The target is the purine-binding chemotaxis protein CheW from Nevskiaceae, or possibly one domain of it.

Target sequence: MSTAATQAMRRGDSVSRWVCFGAGEQLYGLPILSVQEVLRDVQIEPVPGVAEAVLGVLNLRGNVITVIDLRQRLGVPASTPGADARIVVVEHRGESFGLLVDRVADVRKIIDAAIKPAPEVGADGGAVRVHGIYTCDGIPLILLDPASLIEDMRFVA

The starting design is an 87-residue minibinder: NNNETPYLYFFRVLPKKKGYTVFLVITSWIDNGVKKFEPELVIDGDNEELEKELDEILEELGVGVKTNFDDEEIEELVKKVEEKLKQ

Predicted structure:
Amino acid sequence: MSTAATQAMRRGDSVSRWVCFGAGEQLYGLPILSVQEVLRDVQIEPVPGVAEAVLGVLNLRGNVITVIDLRQRLGVPASTPGADARIVVVEHRGESFGLLVDRVADVRKIIDAAIKPAPEVGADGGAVRVHGIYTCDGIPLILLDPASLIEDMRFVA
Amino acid sequence: NNNETPYLYFFRVLPKKKGYTVFLVITSWIDNGVKKFEPELVIDGDNEELEKELDEILEELGVGVKTNFDDEEIEELVKKVEEKLKQ
Repeated sequence: MSTAATQAMRRGDSVSRWVCFGAGEQLYGLPILSVQEVLRDVQIEPVPGVAEAVLGVLNLRGNVITVIDLRQRLGVPASTPGADARIVVVEHRGESFGLLVDRVADVRKIIDAAIKPAPEVGADGGAVRVHGIYTCDGIPLILLDPASLIEDMRFVA
Repeated sequence: NNNETPYLYFFRVLPKKKGYTVFLVITSWIDNGVKKFEPELVIDGDNEELEKELDEILEELGVGVKTNFDDEEIEELVKKVEEKLKQ
């Protein structure tokens, strides 16, 4: 445990926790309060013609939720999901959606003062607002706005 | 399958304690061909005293790094932690 991080916490610096996951070589994060669960081995029922980033739906304990492909949403080249792929169930305004990610890395505690501003990310599927970028040991973590993942998504016309 | 980097295996939202949402997080990795599981209780926020209390709950329940952690065992841990949080 680093001395600087310990001292920051003792002086009352604001911290937040983020669920961290990958798409391609880049790491992204969502606020821990926005994440309801992480699913393995889930069958997605395809729904054609909605939006390029929308893979389909799944049934989570009687609730039908839309599943979004993070790679497509962010403009990362498409890839067949590997064995480490997971669905992160994200809650926004009382509704849930699934986010297919390449892998889920960990939950990280971040010192809020160390978060730097960053531009939006995304591609043809619409921009995704970010809370910022946090860099630890030279490795950037892009902190996503969970609302933006679905609210700002461009649908197929 | 040589996953040297830990990955999140299980994530569950638990009842609040002292105004914080508590989460059960289980991390998994492979160490010399053996799959390991480590449960941890975390909160949304910064409360050193509560974080220590949560670590003590897992110690008290005798839960540390495991090599087998099936769904039944995980749900039993959830139940036991929930009981402790109500105290």

The site lies mostly on the target's strands, where Val19, Ile32, Leu33, Val35, Val38, Val104 and Val107 offer a nonpolar surface among charged residues such as Arg17, Glu37 and Arg40. The binder's first strand runs along this surface. All structures here are computed, and so is every verdict on whether binding rises, falls or holds; nothing is measured. Each round makes its replacements in the best design so far.

Q: Does Glu51Asp make this design a weaker binder of the target?

A: No, predicted binding is about unchanged. Glu51, in the binder's first helix, forms a salt bridge with target Arg17. Aspartate is one methylene shorter and makes no lasting contact, which suggests that the bridge contributes little. The starting design is kept.

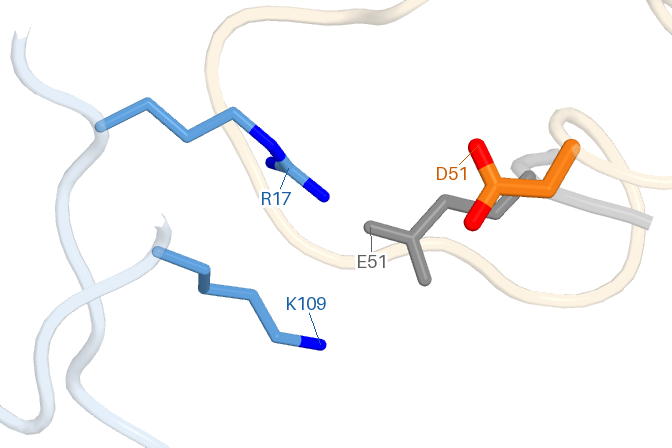
Glu51Asp beside target Arg17 and Lys109, with the old side chain gray, the new one orange and target residues blue. In every panel, a dashed line is a polar contact in that particular model; the text follows the consensus of the predictions, so the two can differ.

Q: Suppose I introduce Thr21Trp. What happens to binding?

A: Predicted binding decreases. Thr21, on the binder's second strand, rests against target Leu33. With tryptophan, the binder cannot be placed reliably, perhaps because the bulky indole lacks room. Threonine stays.

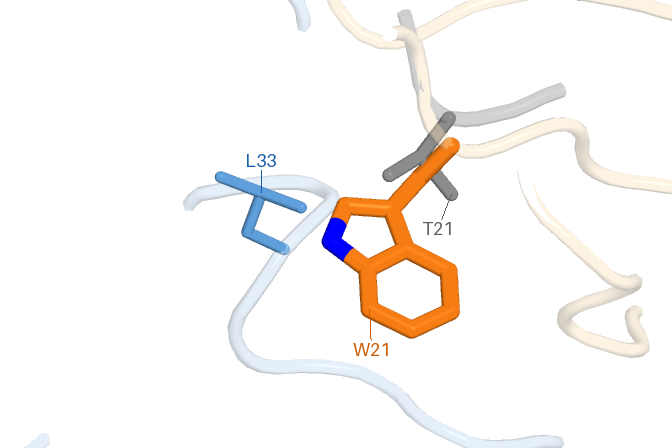
Thr21Trp beside target Leu33.

Q: Does Leu8Phe make the binder stick better to the target?

A: No, it makes predicted binding worse. Leu8, on the binder's first strand, touches target Val38 and Val104 and shares a backbone hydrogen bond with the latter. The variant has no dependable binding geometry. A rigid ring may fit between these valines less well than leucine, which is kept.

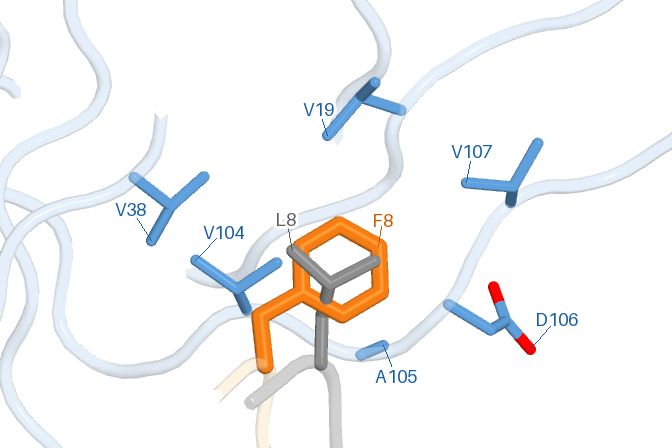
Leu8Phe among target Val19, Val38, Val104 and Val107.

Q: Does Phe11Met + Asp46Leu make this a weaker binder?

A: No, it is predicted to be a stronger one. On the binder's first strand, Met11 keeps phenylalanine's contacts with target Val19, Ile32, Val35 and Val38, gives up Gln36, Glu37 and Val107, and adds a backbone hydrogen bond with Val38. In a binder loop, Asp46 touches target Val15, whereas Leu46 meets the similarly nonpolar target Met9.

Binder Val13 gains a backbone hydrogen bond with target Gln36, and binder Arg12 settles against target Glu37, though near the like charge of Arg61. Binder Val25 loses its packing against target Val107. Better strand pairing may explain the gain, but neither replacement can be credited alone. Both are carried forward.

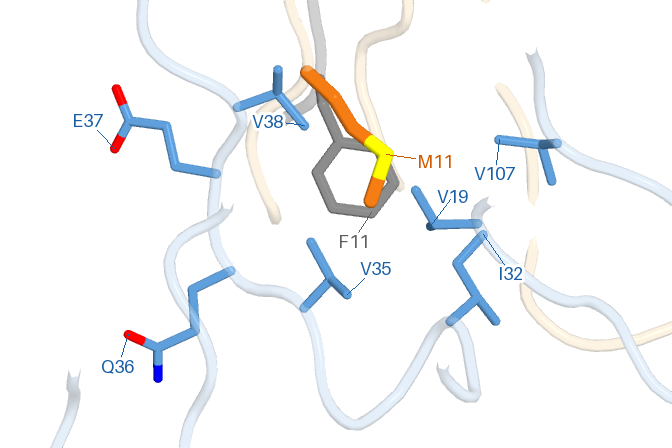
Phe11Met among target Val19, Ile32, Val35 and Val38.

Q: What happens to binding if I introduce Leu8Phe into this new background?

A: Computed binding decreases sharply. Binder Leu8 now touches target Val38, Val104 and Asp106, and its backbone pairs with Val104 and Ala105. Phenylalanine again leaves the binder's placement uncertain, possibly because its ring disturbs that close pairing. Leucine stays.

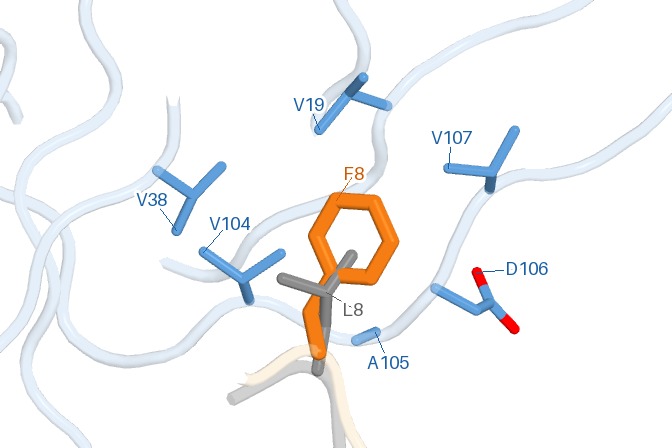
Leu8Phe beside target Val38, Val104, Ala105 and Asp106.

Q: I would appreciate your view: does Met11Asn + Arg12Ile make the binder stick better?

A: No, predicted binding is far worse, and no reliable complex emerges. Asparagine puts a polar amide where binder Met11 meets nonpolar side chains, and isoleucine cannot form binder Arg12's salt bridge with target Glu37. Either first-strand change could be responsible, and neither is kept.

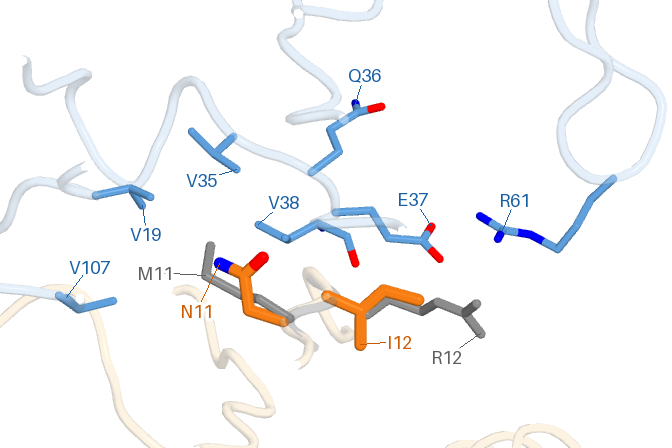
Met11Asn + Arg12Ile laid onto the earlier design's pose, near target Val19, Val35, Glu37, Val38 and Arg61.

Q: Does Val42Glu weaken the binder?

A: Yes, it is predicted to be much weaker. Val42, on the binder's third strand, lies against target Arg17. Glutamate might seem a natural partner for arginine, yet the variant has no trustworthy placement. Valine's nonpolar contact, or its preference for strands, may matter more than an opposite charge. It is retained.

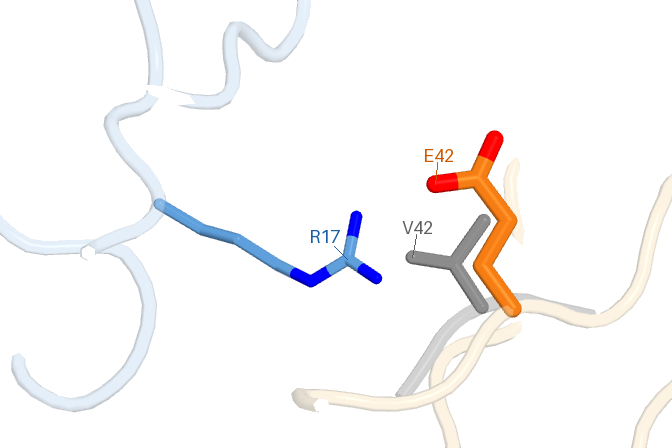
Val42Glu beside target Arg17.

Q: Suppose I introduce Arg12His. What happens to binding?

A: Predicted binding drops steeply. Binder Arg12 lies along target Glu37 and pairs with its charge. Histidine is shorter and mostly neutral, and the modelled complex becomes uncertain. Arginine's reach and charge seem to outweigh any repulsion from target Arg61, and it stays.

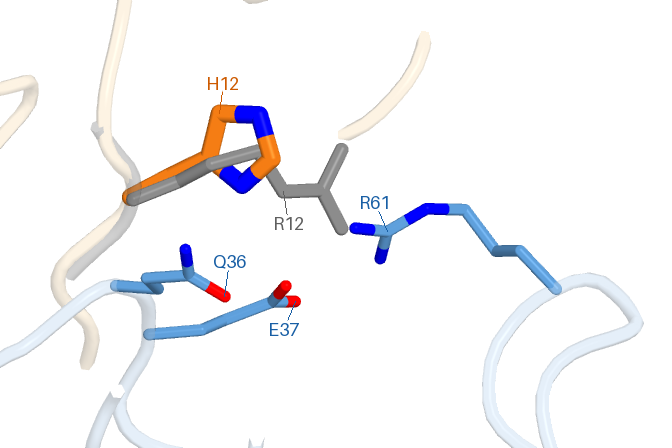
Arg12His laid onto the earlier design's pose, near target Gln36, Glu37 and Arg61.

Q: Does Pro6Gly help the binder stick to the target?

A: No, it makes predicted binding worse. Either residue in this binder loop only grazes target Ala105, and binder Tyr7 even gains contacts with target Asp84 and Arg103, so the contacts do not explain the loss. Glycine may loosen the approach to the first strand. Proline is kept.

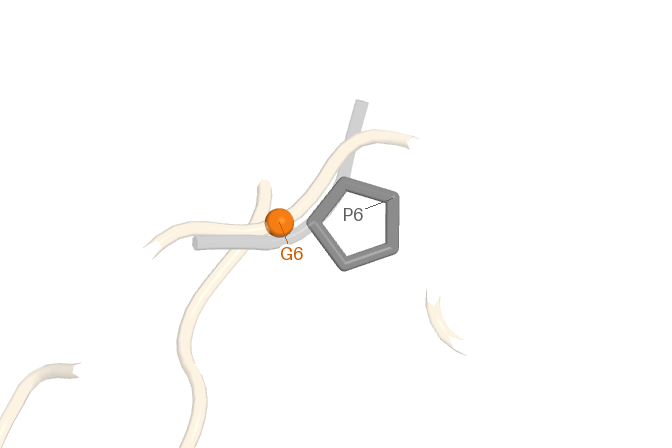
Pro6Gly, with no target residue close enough to draw.

Q: Does Val13Arg make this a weaker binder of the target?

A: No, it is predicted to be a far stronger one. On the binder's first strand, Arg13 preserves valine's packing and backbone hydrogen bond with target Gln36. It adds a hydrogen bond to the backbone of target Leu33 and a salt bridge with target Glu91, while binder Phe10 comes against target Glu37. The long, charged side chain appears to exploit polar partners that valine cannot. This becomes the best design so far.

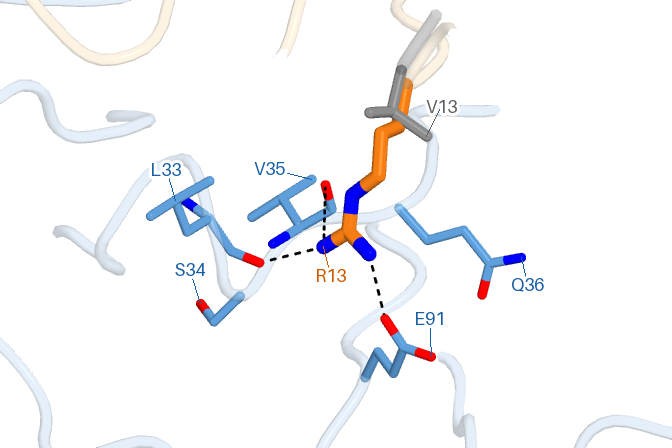
Val13Arg beside target Leu33, Gln36 and Glu91.

Q: What happens to binding if I introduce Leu8Phe + Val25Met?

A: Predicted binding decreases. Binder Phe8 touches target Val38, Val104 and Val107 and makes a backbone hydrogen bond to Arg86, but loses leucine's backbone pairing with Val104 and Ala105. On the binder's second strand, Met25 presses on target Val107, which valine only brushes. Binder Met11 loses touch with target Ile32. Earlier rounds make phenylalanine the likelier cause, although Val25Met is not tested alone. Both are dropped.

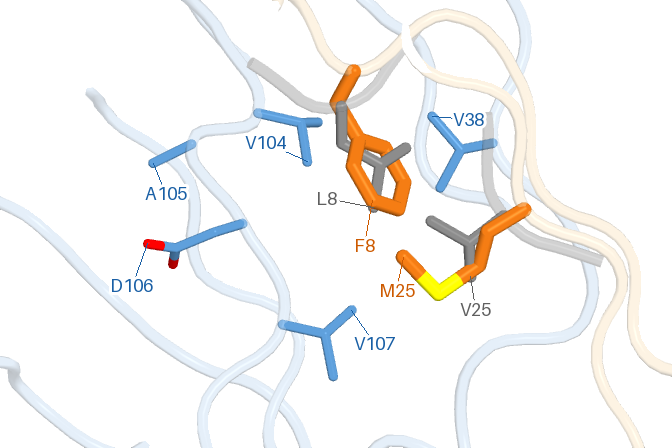
Leu8Phe + Val25Met near target Val38, Val104, Ala105 and Val107.

Q: In your view, does Arg12Asp + Arg13Ser make the binder stick better?

A: No, computed binding is far worse, with no convincing placement. Aspartate would face target Glu37 with a like charge, and serine is presumably too short to replace arginine's links to target Leu33 and Glu91. The two effects cannot be separated here. Both binder arginines stay.

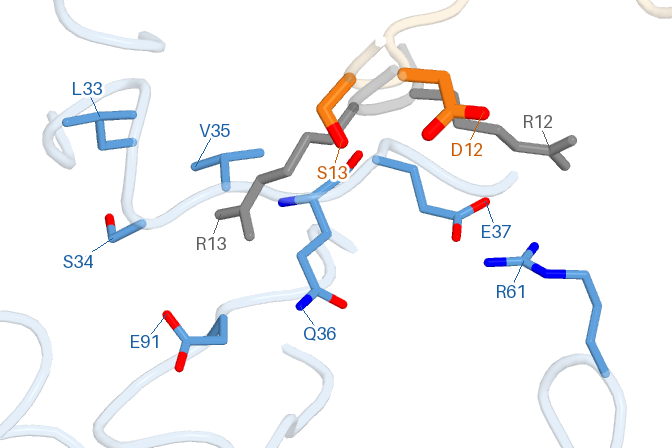
Arg12Asp + Arg13Ser near target Leu33, Gln36, Glu37, Arg61 and Glu91.

Q: Does Leu8Lys make this a weaker binder?

A: Yes, far weaker in the prediction. Lysine keeps contact with target Val104 and Asp106 and the backbone bond with Val104, but loses Val38 and the bond with Ala105. Binder Phe10 and Phe23 also part from target Glu37 and Leu33, respectively. A charged, unbranched chain seems a poor match for the valines. Leucine remains.

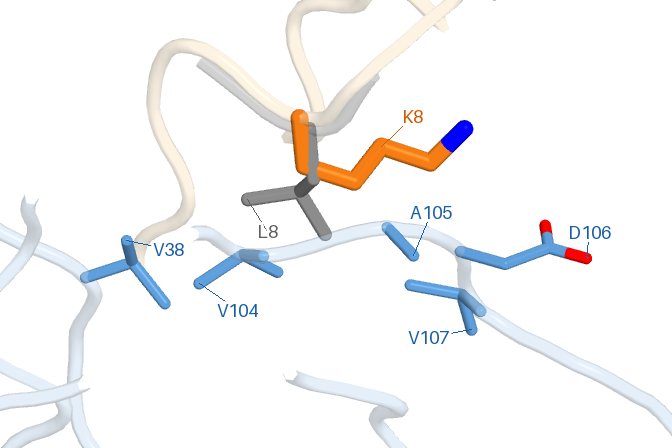
Leu8Lys beside target Val38, Val104, Ala105 and Asp106.

Q: Suppose I introduce Leu8Ala. What happens to binding?

A: Predicted binding falls greatly. Of leucine's contacts, alanine retains only the backbone bond with target Ala105, and binder Phe10 again leaves target Glu37. Being nonpolar is apparently not enough without the size to reach the valines. Leucine is kept.

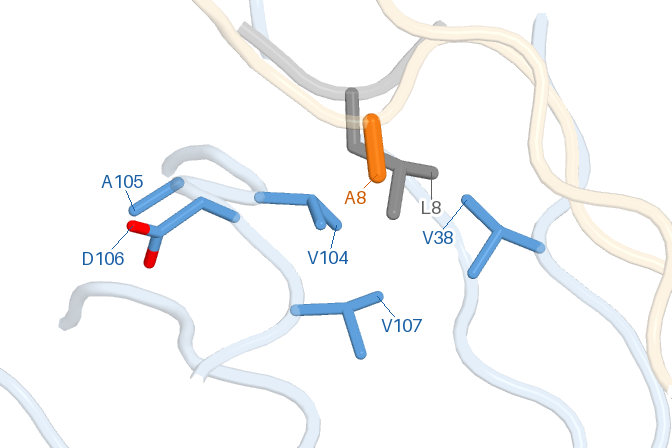
Leu8Ala beside target Val38, Val104 and Ala105.

Q: Does Tyr9Asp make the binder stick better to the target?

A: Yes, it improves predicted binding. Tyr9, on the binder's first strand, leans on target Arg40 and hydrogen-bonds to it. Aspartate still touches that arginine, forms salt bridges with it and target Arg86, and adds a backbone hydrogen bond to Arg86. Binder Phe69 gains a backbone hydrogen bond to target Arg40. A negative charge probably suits these two positive neighbours better than a neutral ring. The replacement is carried forward.

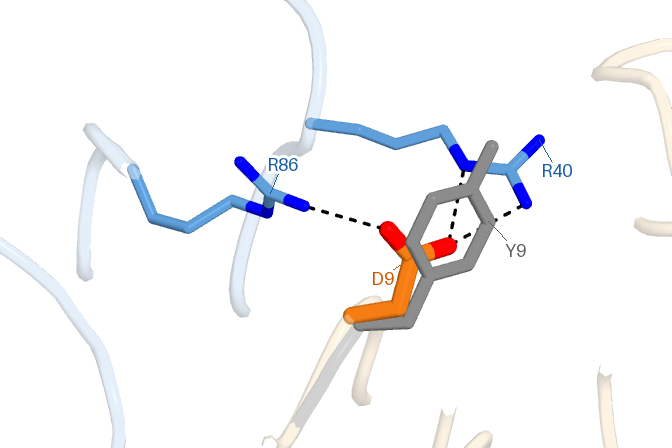
Tyr9Asp beside target Arg40 and Arg86.

Q: Does Met11Leu weaken the binder?

A: Yes, predicted binding is far weaker. Binder Met11 nestles among target Val19, Ile32, Val35 and Val38 and pairs with Val38's backbone, whereas leucine holds no stable contact. The binder shifts, and its Asp71 loses a salt bridge with target Arg40. Since the larger phenylalanine also reaches this patch, shape is a likelier problem than bulk: leucine's forked tip may fit poorly. Methionine stays.

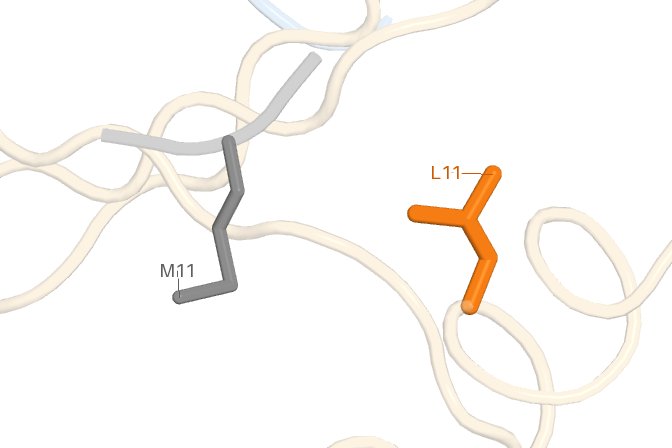
Met11Leu, with the old binder laid onto the new pose and no target residue close enough to draw.

The best design overall carries Tyr9Asp + Phe11Met + Val13Arg + Asp46Leu. It is predicted to bind far better than the start, and its interface is modelled with confidence.

Final sequence: NNNETPYLDFMRRLPKKKGYTVFLVITSWIDNGVKKFEPELVIDGLNEELEKELDEILEELGVGVKTNFDDEEIEELVKKVEEKLKQ

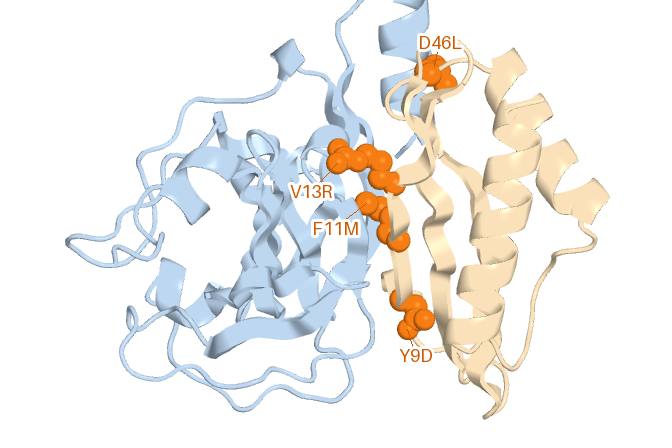
The final complex, with the target pale blue, the binder pale orange and side chains that differ from the start as orange spheres.

The predictions favor a binder whose first strand pairs with the target's backbone at Gln36, Val38, Val104 and Ala105. Its nonpolar anchors are leucine at position 8 and methionine at 11, the latter introduced together with loop Leu46. Its charges complement the target's: binder Asp9 faces target Arg40 and Arg86, binder Arg12 faces target Glu37, and binder Arg13 reaches target Glu91.

Around that strand, the predictions favor keeping the binder's Pro6, Thr21 and Val42, while position 51 accepts either acidic residue. They disfavor an aromatic, charged or tiny side chain at binder position 8, leucine at 11, loss of arginine at 12, glycine at 6, a bulky ring at 21 and an acid at 42.